Biochemist: The target is coenzyme PQQ synthesis protein D (PqqD) from Streptomyces: MAFRLHRHVTAVTTDTGMVILDERTGGYFELNGTGSATLTALLNGASQEEAVHRLTAGTDATPAQAAADVNAFLADLARRGLGSLA

The starting minibinder is: SEEEELEREATAEARPVQPEPGTTVELRIYRDPDGNIFLIIFTIIRDGETREYRIRRRPNDGDVIVLR

In silico complex, binder last:
């Protein structure tokens, strides 16, 4: 399943991660480096499974823990109105 | 002065992730001497119209969405 940002949400990579603007509300959000890399991969067409695998490569997290973390992260983005699973 | 510090920050054309067709985004990030972002300006150019969003931050603002 893919993730998509809503139409008036603009995400931009930066040196430190990613910044996100919601043009409808004026809301502003930052992602840490891990979140930036993960969201970028998903928006470019990576599966959640592939994103989870990439996340575990440099950490002590198990695949199950990484999957839970990715799911919670995407749910948080969705809760904030930034995007949804497509 | 604060204006001079603002001018020290690099201005670069942003690389939006999955942008809407015909949309150009410019991003200016201004940092204090400690490297903390205190001002971010999004300039969004769409269909020949320009909109500017100015966001003022304080150091250690809690607006970061974290993925461990």

Structural biologist: Every structure and outcome here is computed, and none is measured.

Biochemist: The first variant is Gln18Asp. Binder Gln18 rests against target Leu43. What happens?

Structural biologist: By the model, it is about as likely to bind, so the starting design stays. The shorter aspartate only grazes Leu43, which suggests that contact matters little.

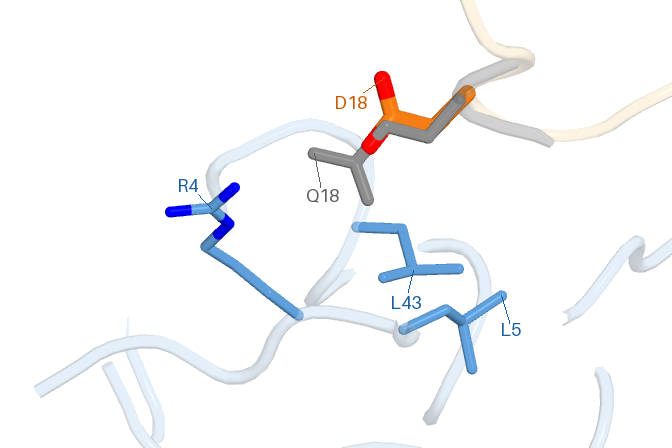
Gln18Asp near target Leu43, with the old side chain gray, the new one orange and target residues blue. Here and below, any dashes link polar atoms that lie close in one sampled model; a bond that most other predictions lack is treated as absent in the text.

Biochemist: What about Arg46Tyr with Ile65Trp? Binder Arg46 forms a salt bridge with target Glu23, and Ile65 lies against target Phe29, Leu31, Phe73, Leu77 and Arg80.

Structural biologist: The model finds this less likely to bind and cannot place it reliably. Losing the charge pair or crowding the isoleucine's site could each be responsible.

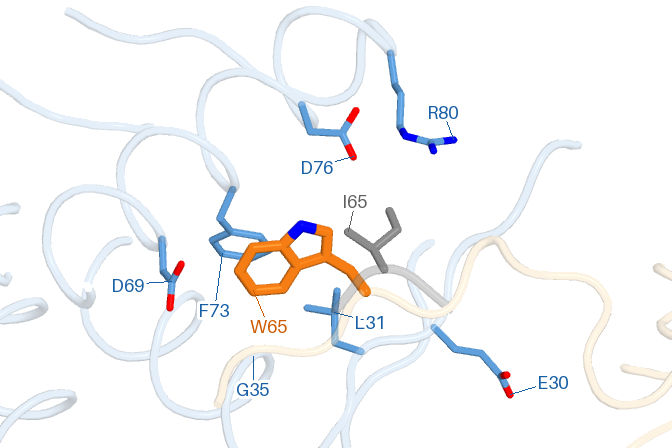
Ile65Trp with target Leu31, Phe73 and Arg80.

Biochemist: And Phe42Leu with Leu67Glu? Binder Phe42 covers target Val19, Leu21 and Tyr28, while Leu67 nestles among target Thr34, Gly35, Thr38, Leu55, Asp69, Val70 and Phe73.

Structural biologist: Binding becomes far less likely, by the model, with no dependable pose. Glutamate would bring negative charge into a largely nonpolar pocket beside Asp69, though the lost aromatic ring may also count.

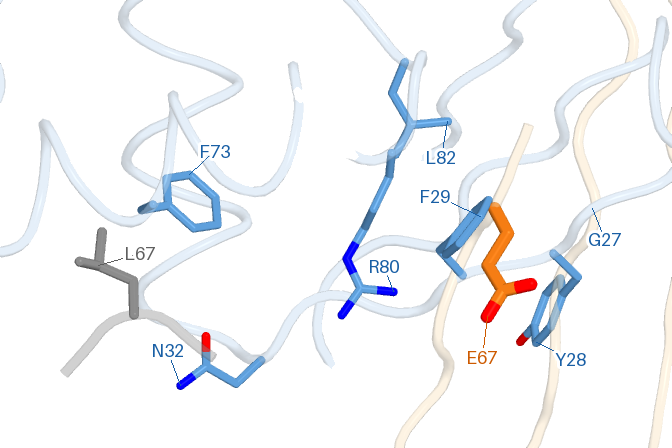
Leu67Glu, laid onto the earlier design's pose, with target Phe29, Asn32 and Phe73.

Biochemist: Ala12Val changes a binder loop residue with no stable target contact. How does it fare?

Structural biologist: It is more likely to bind, by the model, and becomes the best design so far. Valine reaches target Thr14, probably adding a little buried surface.

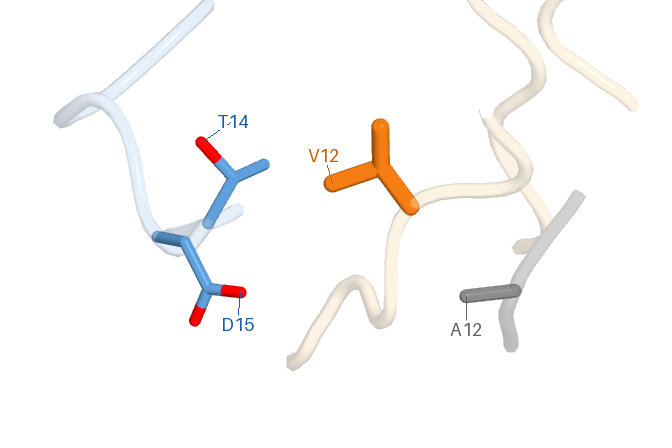
Ala12Val beside target Thr14 and Asp15, with the old binder laid onto the new pose.

Biochemist: Next come Pro16Leu and Asp63Thr. Binder Pro16 brushes target Ala11 and Val12, and Asp63 makes a backbone hydrogen bond with target Glu30.

Structural biologist: The model rates the pair more likely to bind, so both are carried forward. Leu16 makes no lasting contact, while Thr63 keeps the backbone bond and meets target Tyr28. Removing negative charge near Glu30 may help, but contacts also rearrange around binder residues 12 to 15, so the credit is uncertain.

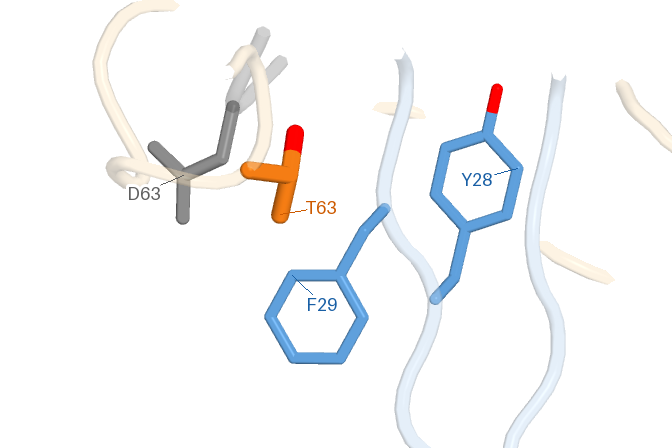
Asp63Thr beside target Tyr28 and Phe29.

Biochemist: What of Arg31His with Leu67Ala? Binder Arg31 hydrogen-bonds to target Thr16, and Leu67 fills the pocket by target Phe73.

Structural biologist: That variant is far less likely to bind, by the model. His31 loses Thr16. Ala67 retains a backbone bond to target Asn32 and touches Thr34 and Phe73, but no longer reaches the rest of the pocket. Either loss could contribute.

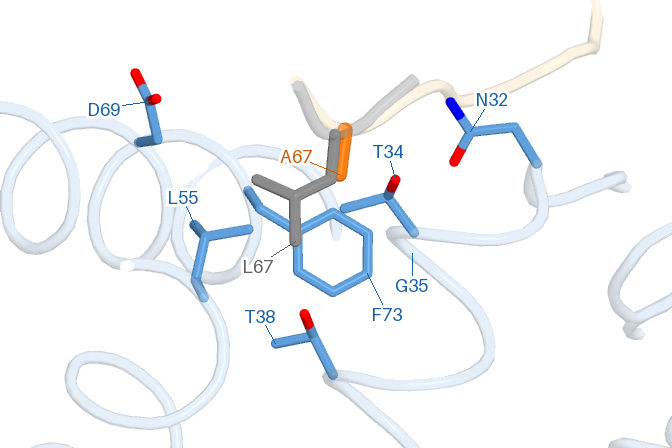
Leu67Ala with target Thr34, Thr38, Leu55 and Phe73.

Biochemist: Suppose Phe42Tyr comes with Leu67Gln, changing the binder's ring on target Val19, Leu21 and Tyr28 and the same pocket leucine?

Structural biologist: The model makes binding much less likely. Tyr42 keeps only Leu21, and Gln67 loses target Thr38, Leu55 and Asp69. Both put polar groups where hydrocarbon probably fits better.

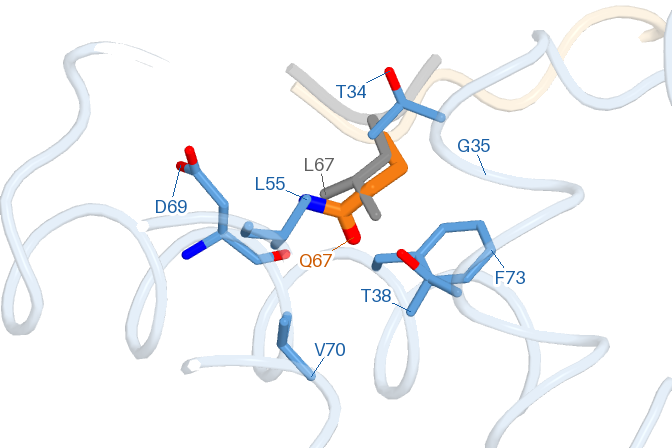
Leu67Gln with target Thr34, Gly35, Leu55 and Phe73.

Biochemist: How about Gly22Asp and Tyr53Trp? Binder Gly22 has no regular target contact, and Tyr53, on the third strand, lies on target Leu21 and Glu23.

Structural biologist: Together they are more likely to bind, by the model, giving a new best design so far. Trp53 keeps both neighbors and hydrogen-bonds to the Glu23 backbone, plausibly because indole offers both a broad face and a donor. Asp22 stays clear of the target, though it could influence its loop.

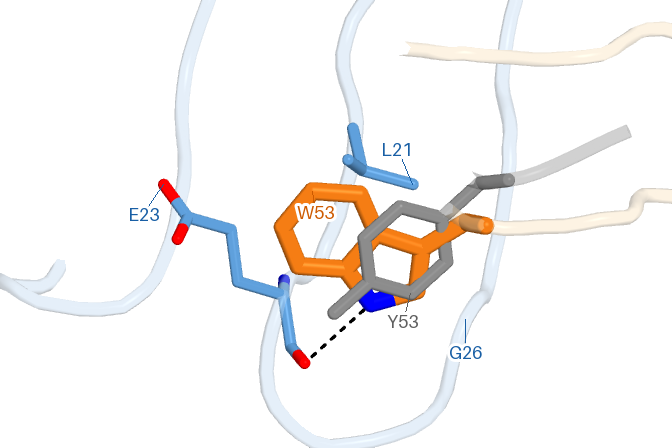
Tyr53Trp with target Leu21, Glu23 and Gly26.

Biochemist: Now take Glu13Tyr, Ile55Thr, Thr63Ala and Leu67Met. Binder Glu13 skims target Thr13 and Thr14, Ile55 touches target Tyr28, Thr63 meets target Phe29 and Glu30, and Leu67 occupies its pocket.

Structural biologist: By the model, this combination is less likely to bind. Tyr13 gains packing on target Thr14 and Asp15, and Thr55 keeps Tyr28. Met67 fills the pocket but loses the backbone bond to target Asn32, and Ala63 loses its bond to Glu30. Weaker backbone pairing may be the cost.

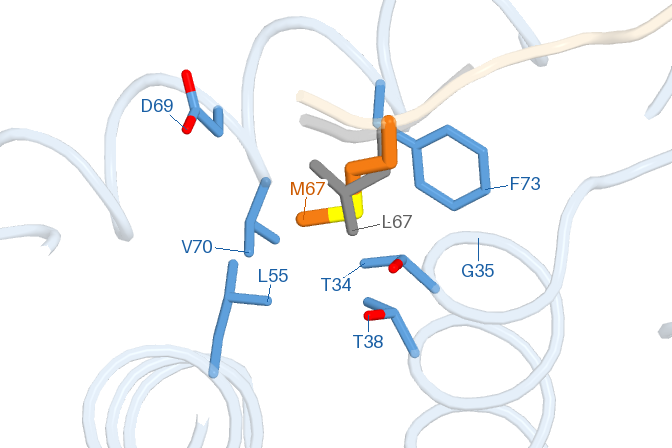
Leu67Met with target Thr38, Leu55, Val70 and Phe73.

Biochemist: And Ile65Tyr alone? Besides packing around target Leu31 and Phe73, the binder's isoleucine pairs its backbone with target Glu30 and Asn32.

Structural biologist: Tyrosine leaves the design less likely to bind, by the model. It hydrogen-bonds to target Arg80 and reaches Asp76, but gives up Leu77 and the Asn32 bond. The ring probably fits without preserving the backbone's position.

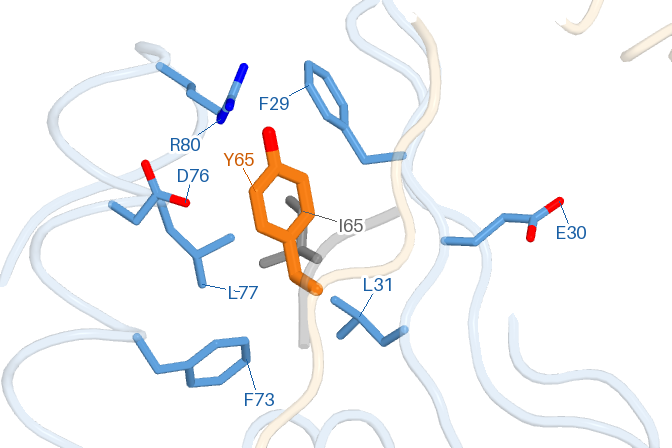
Ile65Tyr with target Leu31, Phe73, Asp76 and Arg80.

Biochemist: Consider Arg15Leu, Trp53Arg, Thr63Tyr and Val64Arg. Binder Arg15 and Thr63 make backbone bonds to target Thr13 and Glu30 respectively, Trp53 covers target Leu21 and Glu23, and Val64 hardly touches the target.

Structural biologist: The model judges this far less likely to bind. The pose shifts, Leu15 trades its bond for contact with target Val12, and Arg53 loses Leu21. Tyr63 packs on target Tyr28 and Glu30, and Arg64 forms a salt bridge with Glu30, but these gains apparently cannot compensate.

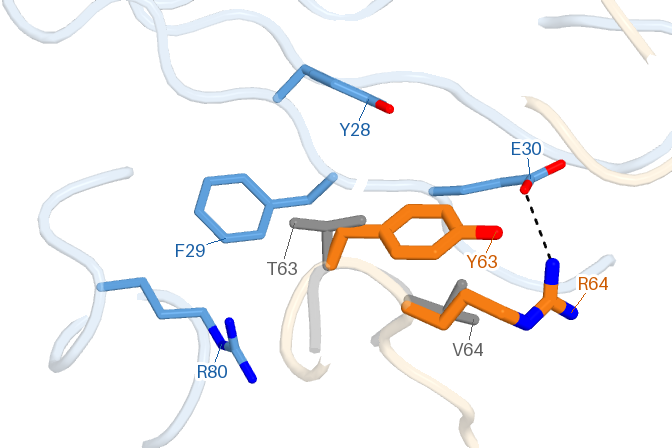
Thr63Tyr and Val64Arg with target Tyr28, Phe29 and Glu30.

Biochemist: What does Ile65Arg do, in place of the binder's isoleucine on target Phe29, Leu31 and Phe73?

Structural biologist: It makes binding less likely, by the model. Arg65 touches only target Asn32, while binder Val64 takes over Leu31, Phe73 and a backbone bond to Glu30. The segment seems to slip by a residue to keep a nonpolar side chain in that site.

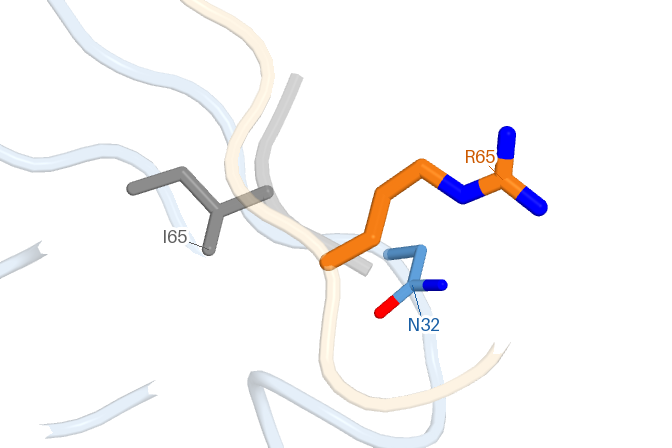
Ile65Arg beside target Asn32, with the old binder laid onto the new pose.

Biochemist: Then Val25Ile, Ile40Phe, Ile44Thr and Ile65Leu? Binder Val25 touches target Val12, Ile40 target Tyr28, Ile44 target Thr10 and Glu23, and Ile65 the patch around target Phe73.

Structural biologist: This set is much less likely to bind, by the model. Ile25 and Phe40 reach more target residues, but Thr44 nearly loses contact, Leu65 lets go of Phe73 and Leu77, and binder Phe42 leaves Val12 and Tyr28. Shape probably matters as well as hydrophobicity, though no replacement is isolated.

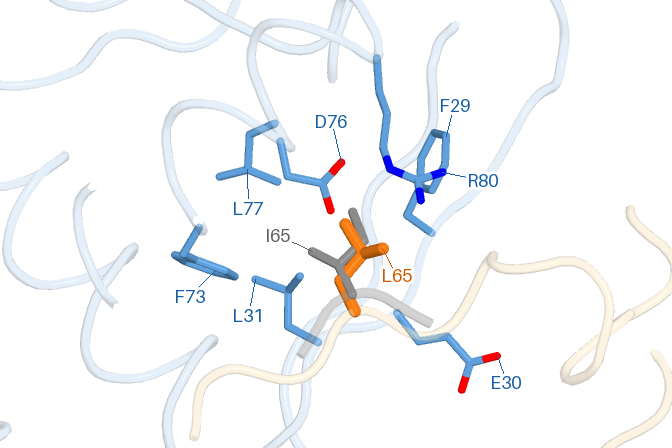
Ile65Leu with target Phe29, Leu31, Phe73 and Arg80.

Biochemist: What about Ile40Leu and Ile45Val, on the binder's second strand? Ile40 contacts target Tyr28, and Ile45 has no steady partner on the target.

Structural biologist: The model considers it less likely to bind. Leu40 still meets Tyr28 and Val45 remains out of contact. Some neighboring contacts shift, but they offer no clear explanation.

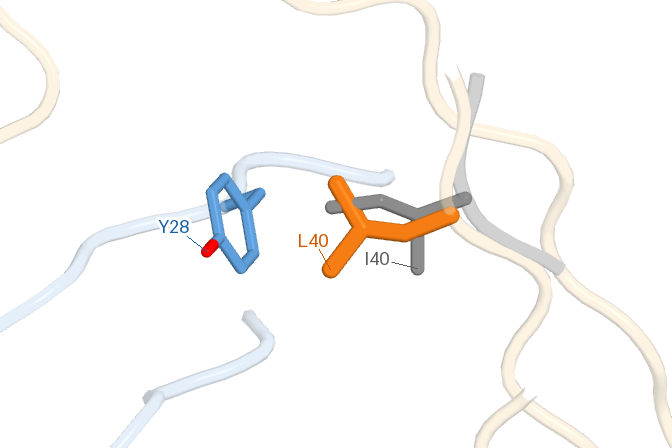
Ile40Leu beside target Tyr28.

Biochemist: And Glu26Arg, Phe38Tyr, Asp47Gly and Arg51Lys? Of these binder residues, only Arg51 has a stable target contact, a salt bridge with Glu23.

Structural biologist: By the model, the variant is more likely to bind, and it becomes the best design so far. None of the new residues holds onto the target, so that salt bridge appears dispensable. The contacts do not explain the gain.

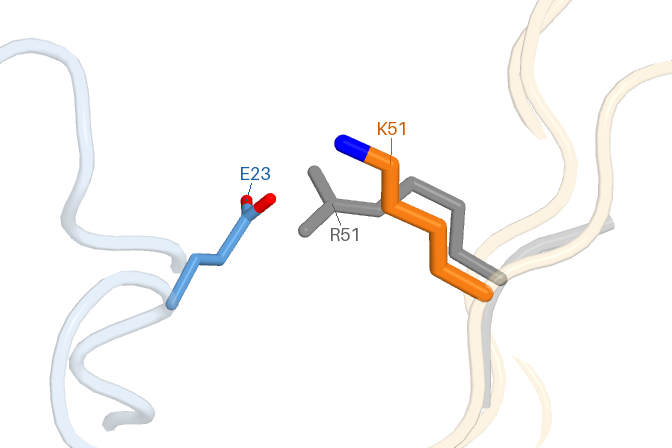
Arg51Lys near target Glu23.

Biochemist: How do Arg15Gln and Trp53Arg fare? Binder Arg15 bonds through its backbone to target Thr13, and Trp53 rests on target Leu21 and Glu23.

Structural biologist: They leave it far less likely to bind, by the model. Gln15 keeps the backbone bond, whereas Arg53 loses Leu21 and scarcely reaches Glu23 despite the opposite charge. Losing the aromatic face is the likelier cause.

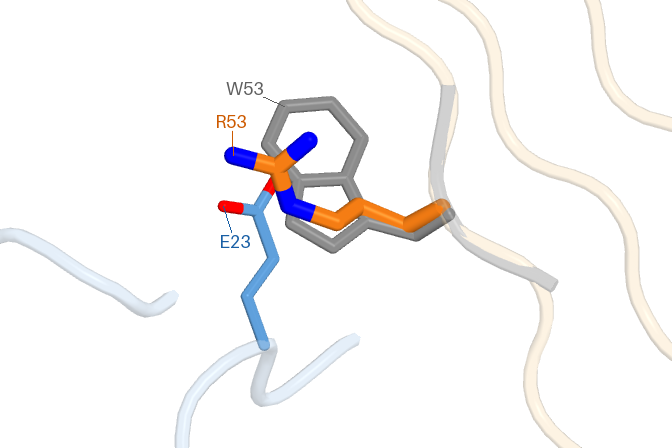
Trp53Arg near target Glu23, with the old binder laid onto the new pose.

Biochemist: What of Trp53Asp, Val64Asn, Ile65Thr and Leu67Ile? Binder Trp53 covers target Leu21, Val64 grazes target Glu30, and Ile65 and Leu67 both pack against target Phe73.

Structural biologist: Binding is far less likely, by the model, and no trustworthy pose emerges. Several nonpolar contacts are altered at once and aspartate would sit near target Glu23, so the cause may be shared.

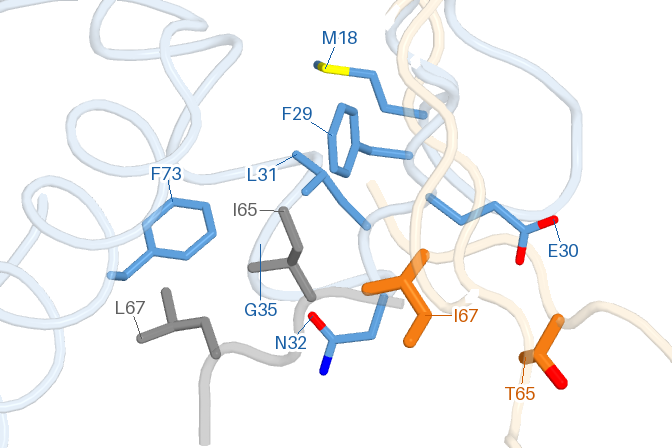
Leu67Ile and Ile65Thr, laid onto the earlier design's pose, with target Leu31, Asn32 and Phe73.

Biochemist: Which design is best overall?

Structural biologist: The one carrying Ala12Val, Pro16Leu, Gly22Asp, Glu26Arg, Phe38Tyr, Asp47Gly, Arg51Lys, Tyr53Trp and Asp63Thr. By the model, it is far more likely to bind than the start, and its interface is confidently predicted.

Its sequence is: SEEEELEREATVEARLVQPEPDTTVRLRIYRDPDGNIYLIIFTIIRGGETKEWRIRRRPNDGTVIVLR

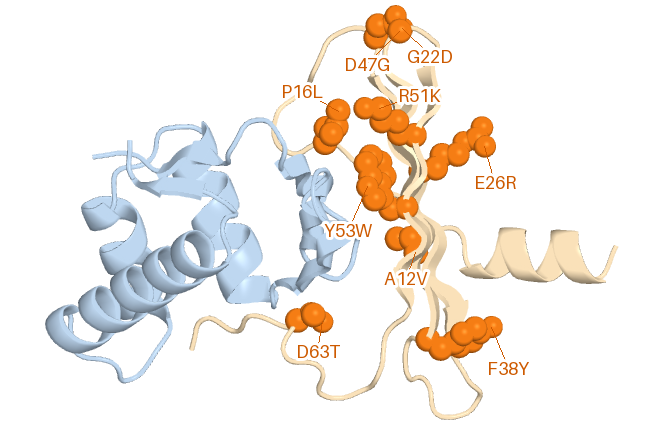
The final complex, with the target pale blue, the binder pale orange and side chains that differ from the start as orange spheres.

Biochemist: So what does this target want from a binder?

Structural biologist: The predictions favor a binder tail that pairs its backbone with target Glu30 and Asn32, with threonine at 63, isoleucine at 65 against target Phe29, Leu31 and Phe73, and leucine at 67 in the pocket by target Thr38 and Leu55. Tyrosine or arginine at 65 is unfavorable alone. Every variant changing 67 also does worse, though always alongside other replacements.

On the binder's sheet, they favor nonpolar coverage: Ile40 and Ile55 on target Tyr28, Phe42 on target Val19 and Leu21, and Trp53 on target Leu21 and Glu23. Binder Arg46 and Arg57 add salt bridges to target Glu23 and Glu30. In the loop, binder Val12 is favored beside target Thr14, and the backbones of Arg15 and Val17 pair with target Thr13 and Ala11.

The predictions argue against charged or polar replacements at binder positions 42, 53, 65 and 67, against reshaping the side chains at 65 and 67, and against trading backbone hydrogen bonds for extra side-chain contacts.